Interviewer: The target is a FAS1 domain-containing protein from Photobacterium.

Target sequence: MNHILRIFNRSLVVFALCFTGQALAEHHEASEVEKNLVQVAASNDDFQTLVMAIKAAELVGTLEGKGPFTVLAPTDDAFAKLPEGTLAELLEPDNKEKLQAVLTYHVLPGAISSEEVAKLKLPETVQGGTVAIETDDEGKVTINGASVITADIPASNGVIHVIDTVLIPE

Starting minibinder: SLEEERRKDTFKRLEIDLLIFLFGEKDDEESKKKLKRTLKELKKYRNIDPEAFNRLKKVMKKFLEKLGKEPYKEVFKILFLN

Predicted complex (target, then binder):
Amino acid sequence: MNHILRIFNRSLVVFALCFTGQALAEHHEASEVEKNLVQVAASNDDFQTLVMAIKAAELVGTLEGKGPFTVLAPTDDAFAKLPEGTLAELLEPDNKEKLQAVLTYHVLPGAISSEEVAKLKLPETVQGGTVAIETDDEGKVTINGASVITADIPASNGVIHVIDTVLIPE
Amino acid sequence: SLEEERRKDTFKRLEIDLLIFLFGEKDDEESKKKLKRTLKELKKYRNIDPEAFNRLKKVMKKFLEKLGKEPYKEVFKILFLN
């Protein structure tokens, strides 16, 4: 009895996932606006370093998950501001956990619009640490001193805000 | 001070370009030409900034050991063994 029930339960889960996945995939093929966070980042030449880092950290599957997530996406120019050798060192195979910590420090749980971000002060990141959000009188938002240069880029599983500096957990 | 900061910035951008190529999926002729230019400029740093160049060598050695032979092996030969 237990072996038969386990087989049926596994089969039911597999069938449900397959049907759900097929329907969603067909719907998404009809809309380019339905790209997930990783696909949106990969379609923009300004995020080549970020996409490389996500792949090296093996976080593609995580960031393609249901979320929703808010990604604070540094540009390639932002990565170039890092101290000499810092990025190469983070990409070393032995530093994968450090790379994951840096990348998940750029992720907030939930799809948080730029208007909502401006009201936050110390939101907690997926990494676990907080970031300090400041908004000036002109409405310019900084996150740990990094300036938000483009906001509210939509993705199917969240939103992207572009920043000009890499966020480093303490 | 200004020239030193410019050289450090240039090295960092060359290093990023190399890393993007090594982790990238493109194998077209334009990407290969850009890689050749990047490697040629990086080789100058053997003399200009030996400390930065040696740090890159250590990192590339680890990439070669962990991530396989090609193209990391060819890049390593061009930068560090010629």

Designer: All structures and binding outcomes here are computational estimates, and none has been measured.

Interviewer: How does giving the binder valine in place of Ile16 and aspartate in place of Glu25 change affinity?

Designer: It is predicted to lower it. Ile16 rests against the target's Ala80 and Leu87, while Glu25 only grazes its Lys55. Shorter valine may leave a gap, but the variant has no reliable bound structure to check.

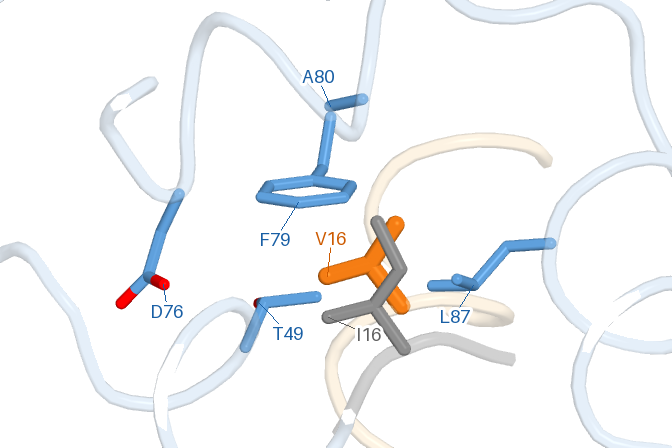
Valine in place of Ile16 near Ala80 and Leu87, with the old side chain gray, the new one orange and target residues blue. These views use one predicted model apiece and draw its polar contacts as dashes; the text follows the consensus of the predictions, so the two can differ.

Interviewer: Is methionine in place of Lys8, tryptophan in place of Phe23 and valine in place of Phe63 a gain-of-binding variant?

Designer: No, it is predicted to lose binding, and its placement is uncertain. Phe23 covers the target's Met52 and Ala56, and Phe63 its Leu91, Glu92 and Pro93. Tryptophan may crowd one patch while valine underfills the other.

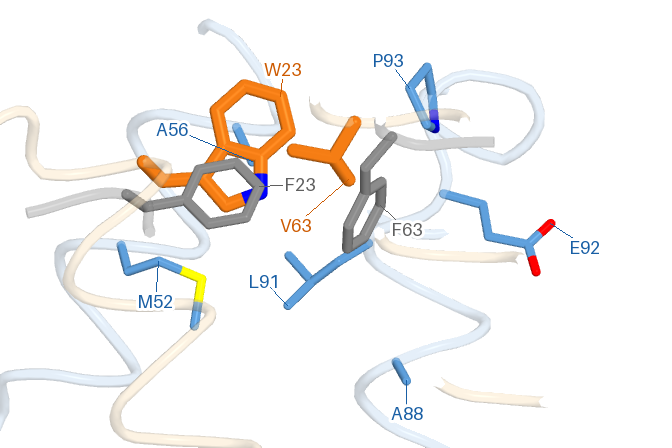
Tryptophan in place of Phe23 and valine in place of Phe63, with target Met52, Ala56, Leu91 and Pro93.

Interviewer: How's binding affected by tryptophan in place of Lys12, leucine in place of Arg13 and lysine in place of Arg55?

Designer: Negatively, the predictions say, with no dependable complex. Lys12 hydrogen-bonds to the target's backbone at Ala80 and Leu82, and the arginines form salt bridges with its Asp77 and Glu84. Disturbing these polar anchors together is plausibly the cost.

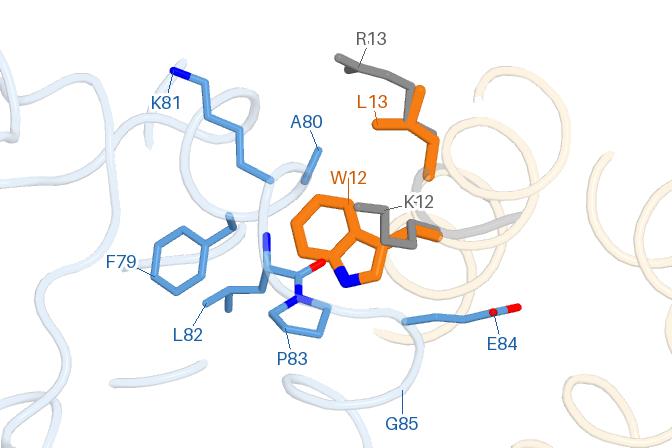
Tryptophan in place of Lys12 and leucine in place of Arg13, overlaid on the reference near target Ala80, Leu82 and Glu84.

Interviewer: What do phenylalanine in place of Leu19 and isoleucine in place of Leu64 do to affinity?

Designer: They raise predicted affinity greatly, making this the reference. Leu19 meets the target's Met52, Leu87, Ala88 and Leu91, and Phe19 keeps all but Leu87. The broader ring may fill this hydrophobic patch better. Position 64 has no steady target contact, though it could contribute indirectly.

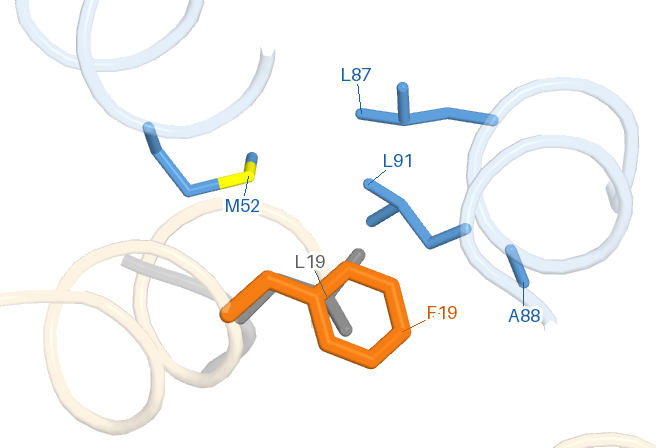
Phenylalanine in place of Leu19, with target Met52, Leu87, Ala88 and Leu91.

Interviewer: Do methionine in place of Glu15, histidine in place of Asp49 and asparagine in place of Lys62 gain binding?

Designer: No, predicted binding falls sharply, and no convincing complex emerges. Neutral asparagine cannot replace Lys62's salt bridge to the target's Glu92. That may outweigh any relief from removing Asp49's negative charge near the target's Glu84.

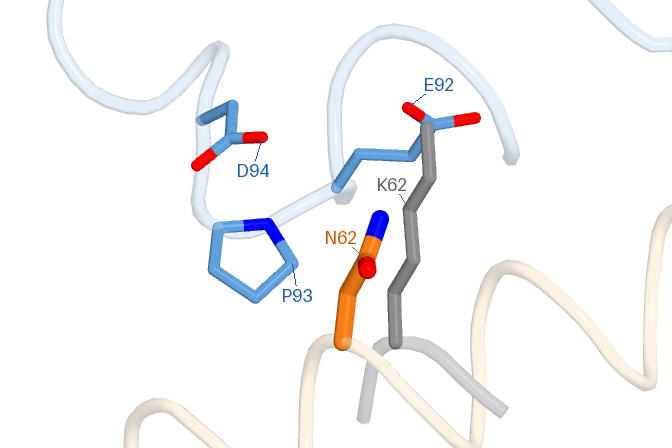
Asparagine in place of Lys62, with target Glu92, Pro93 and Asp94.

Interviewer: How does binding respond to phenylalanine in place of Lys12, methionine in place of Glu15 and leucine in place of Phe19?

Designer: Very negatively in the prediction, which leaves the binder's position unresolved. Phenylalanine cannot donate Lys12's hydrogen bonds to the target backbone, and position 19 loses its ring. Either could matter.

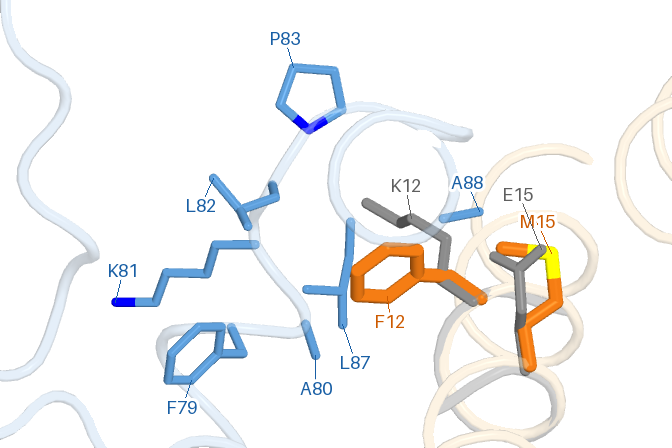
Phenylalanine in place of Lys12 and methionine in place of Glu15, overlaid on the reference near target Ala80, Leu82 and Ala88.

Interviewer: How do arginine in place of Ile16 and isoleucine in place of Leu35 change affinity?

Designer: They are predicted to raise it, and both carry forward. Ile16 lies against the target's Thr49, Phe79, Ala80 and Leu87, whereas Arg16 only brushes Thr49, Asp76 and Leu87. The binder's Arg13 also loses its salt bridge, and position 35 is off the interface, so contacts don't explain the gain.

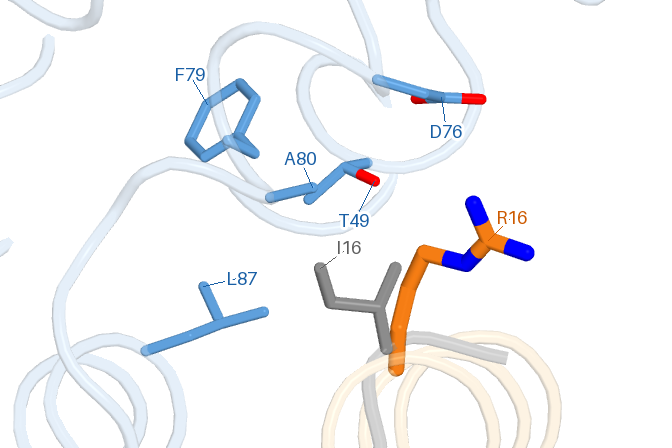
Arginine in place of Ile16, with target Thr49, Asp76, Phe79, Ala80 and Leu87.

Interviewer: Should glutamate in place of Asp9, glutamate in place of Asp17 and methionine in place of Phe63 count as gaining binding?

Designer: Yes, predicted binding improves, and this becomes the reference. Met63 keeps the target's Pro93 but gives up Leu91 and Glu92, and the glutamates make little or no contact. Meanwhile Arg16 settles onto the target's Ala80 and Leu87, and Ile20 onto its Thr49, so the first helix may sit better.

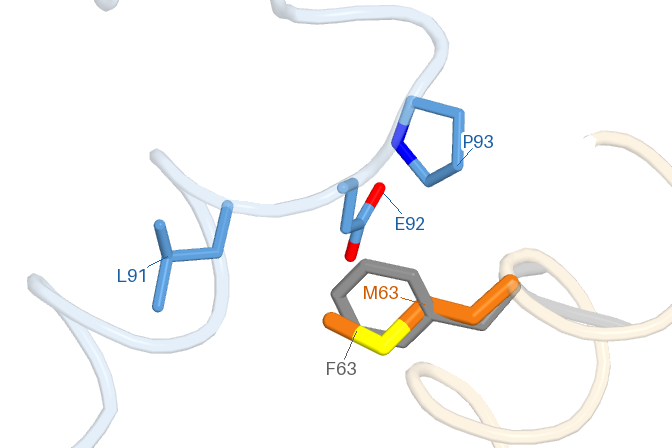
Methionine in place of Phe63, with target Leu91, Glu92 and Pro93.

Interviewer: How's binding affected by leucine in place of Ile20, lysine in place of Glu25 and alanine in place of Ser31?

Designer: Negatively, as modelled. Leu20 keeps the target's Gln48 and Met52 but loses Thr49, which isoleucine's branch near the backbone may reach better. Neither other position contacts the target steadily.

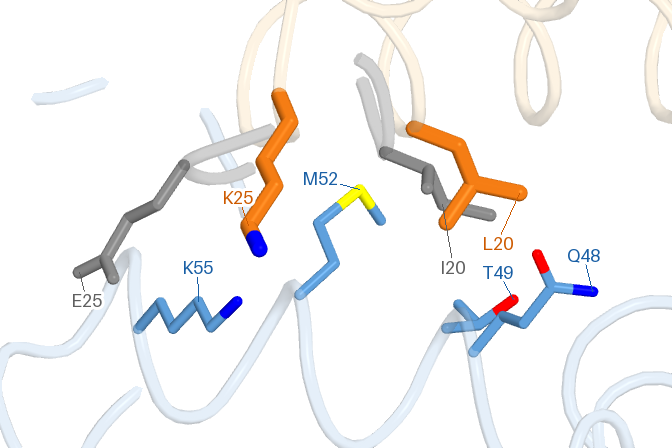
Leucine in place of Ile20 and lysine in place of Glu25, with target Gln48, Thr49, Met52 and Lys55.

Interviewer: What happens to affinity with tyrosine in place of Lys8, tyrosine in place of Lys12 and glutamate in place of Asp49?

Designer: It is expected to drop steeply. Both rings lean on the target's Glu84, but Lys12's hydrogen bonds to the target backbone vanish, as does Arg55's salt bridge to Glu84. Aromatic contact seems a poor substitute beside this acidic loop.

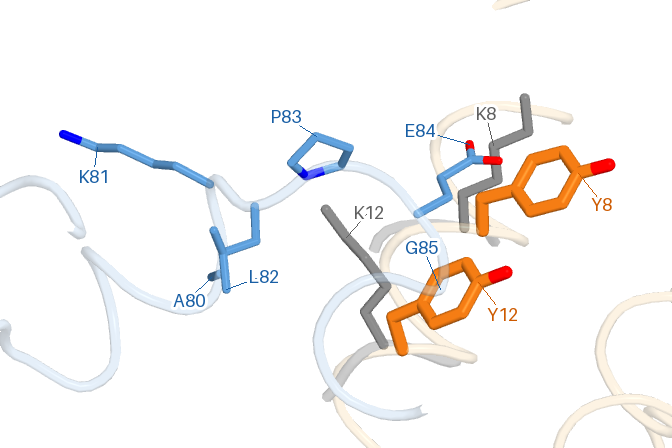
Tyrosine in place of Lys12 and of Lys8, with target Ala80, Leu82 and Glu84.

Interviewer: Is lysine in place of Ile48, isoleucine in place of Pro71 and isoleucine in place of Tyr72 a gain-of-binding variant?

Designer: Yes, it is predicted to gain binding and becomes the reference. None of these positions holds a target contact before or after, and the binder's Phe23 loses the target's Leu91, so the interface offers no explanation.

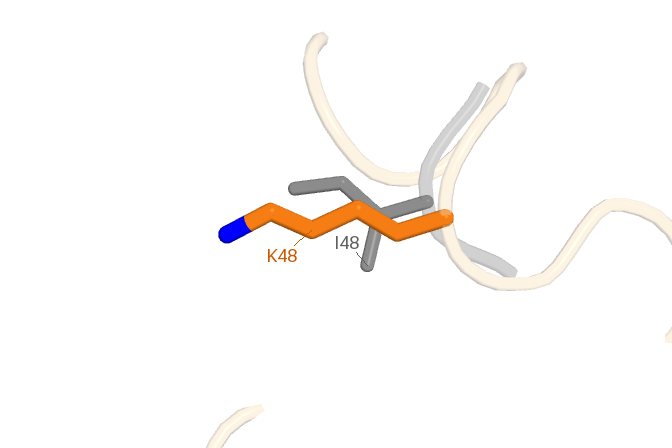
Lysine in place of Ile48, with no target residue close enough to draw.

Interviewer: How does binding fare with methionine in place of Ile20, lysine in place of Glu25 and lysine in place of Leu67?

Designer: Much worse, by prediction. Like leucine, Met20 misses the target's Thr49, and Lys67 abandons Leu67's hydrophobic contact with its Pro93. Both losses may count, although Lys25 also appears in both variants.

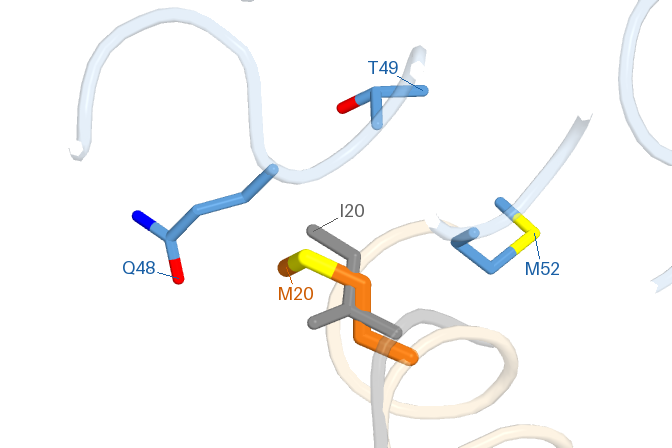
Methionine in place of Ile20, with target Gln48, Thr49 and Met52.

Interviewer: How do isoleucine in place of Phe19, glutamate in place of Lys62 and phenylalanine in place of Met63 change affinity?

Designer: Predicted affinity falls a long way, with no trustworthy bound arrangement. Isoleucine may underfill Phe19's hydrophobic patch, and Glu62 would put a negative charge where lysine pairs with the target's Glu92.

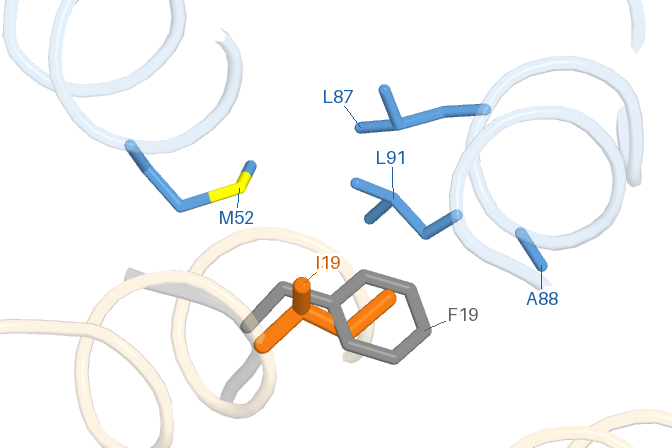
Isoleucine in place of Phe19, overlaid on the reference, with target Met52, Leu87, Ala88 and Leu91.

Interviewer: Do glutamine in place of Phe11, lysine in place of Ile20 and glutamate in place of Arg55 gain binding?

Designer: No, the predicted loss is large and the docking uncertain. Lys20 would bring charge against the target's Met52, and Glu55 would probably repel its Glu84, arginine's salt-bridge partner.

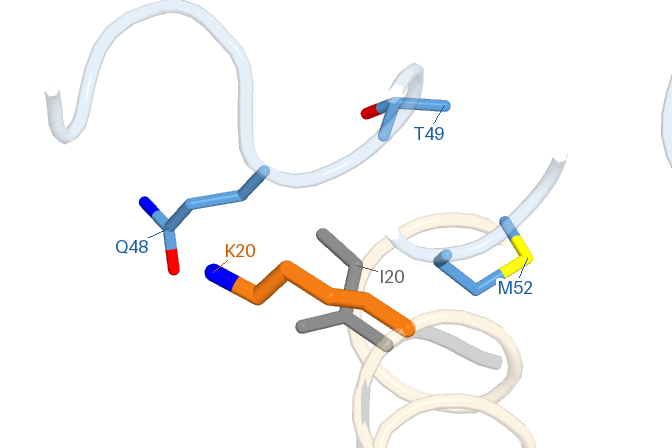
Lysine in place of Ile20, overlaid on the reference, with target Gln48, Thr49 and Met52.

Interviewer: How's binding affected by lysine in place of Arg16, glutamine in place of Asp49 and arginine in place of Lys66?

Designer: Negatively, in the prediction. Arg16 lies along the target's Phe79, Ala80 and Leu87, while Lys16 rests on Thr49 instead, suggesting that charge alone isn't enough. Arg66 preserves the contacts with target Pro93 and Asp94, but Arg55 loses its salt bridge.

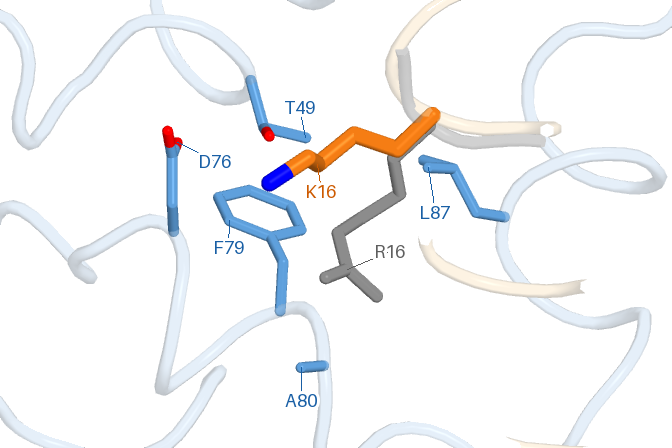
Lysine in place of Arg16, with target Thr49, Phe79, Ala80 and Leu87.

Interviewer: Which design is best overall?

Designer: The reference carrying Glu9, Arg16, Glu17, Phe19, Ile35, Lys48, Met63, Ile64, Ile71 and Ile72. Its modelled interface is confident, and it is predicted to bind far better than the start.

Final sequence: SLEEERRKETFKRLERELFIFLFGEKDDEESKKKIKRTLKELKKYRNKDPEAFNRLKKVMKKMIEKLGKEIIKEVFKILFLN

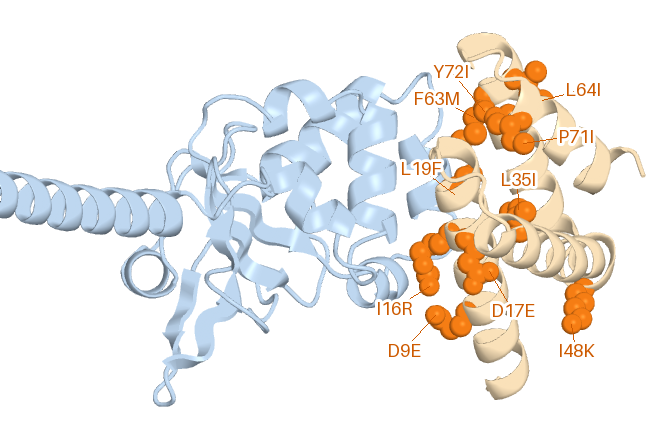
The final complex, with the target pale blue, the binder pale orange and side chains that differ from the start as orange spheres.

Interviewer: What does this target want from a binder?

Designer: The predictions favor a hydrophobic center: the binder's Phe19 on Met52, Leu87, Ala88 and Leu91, its branched Ile20 on Gln48, Thr49 and Met52, and its Phe23 on Met52 and Ala56. The binder's Val59 covers Ala88, while its Met63 and Leu67 meet Pro93.

Around that, they favor long, positive side chains: the binder's Lys12 for the backbone of Ala80 and Leu82, its Arg16 along Phe79, Ala80 and Leu87, and its Arg55, Lys62 and Lys66 for Glu84, Glu92 and Asp94 respectively.

They disfavor aromatics at binder position 12, smaller side chains at 19, replacing Ile20, charge at 67, and acids at 55 or 62. Every variant combines mutations, so each preference remains an inference.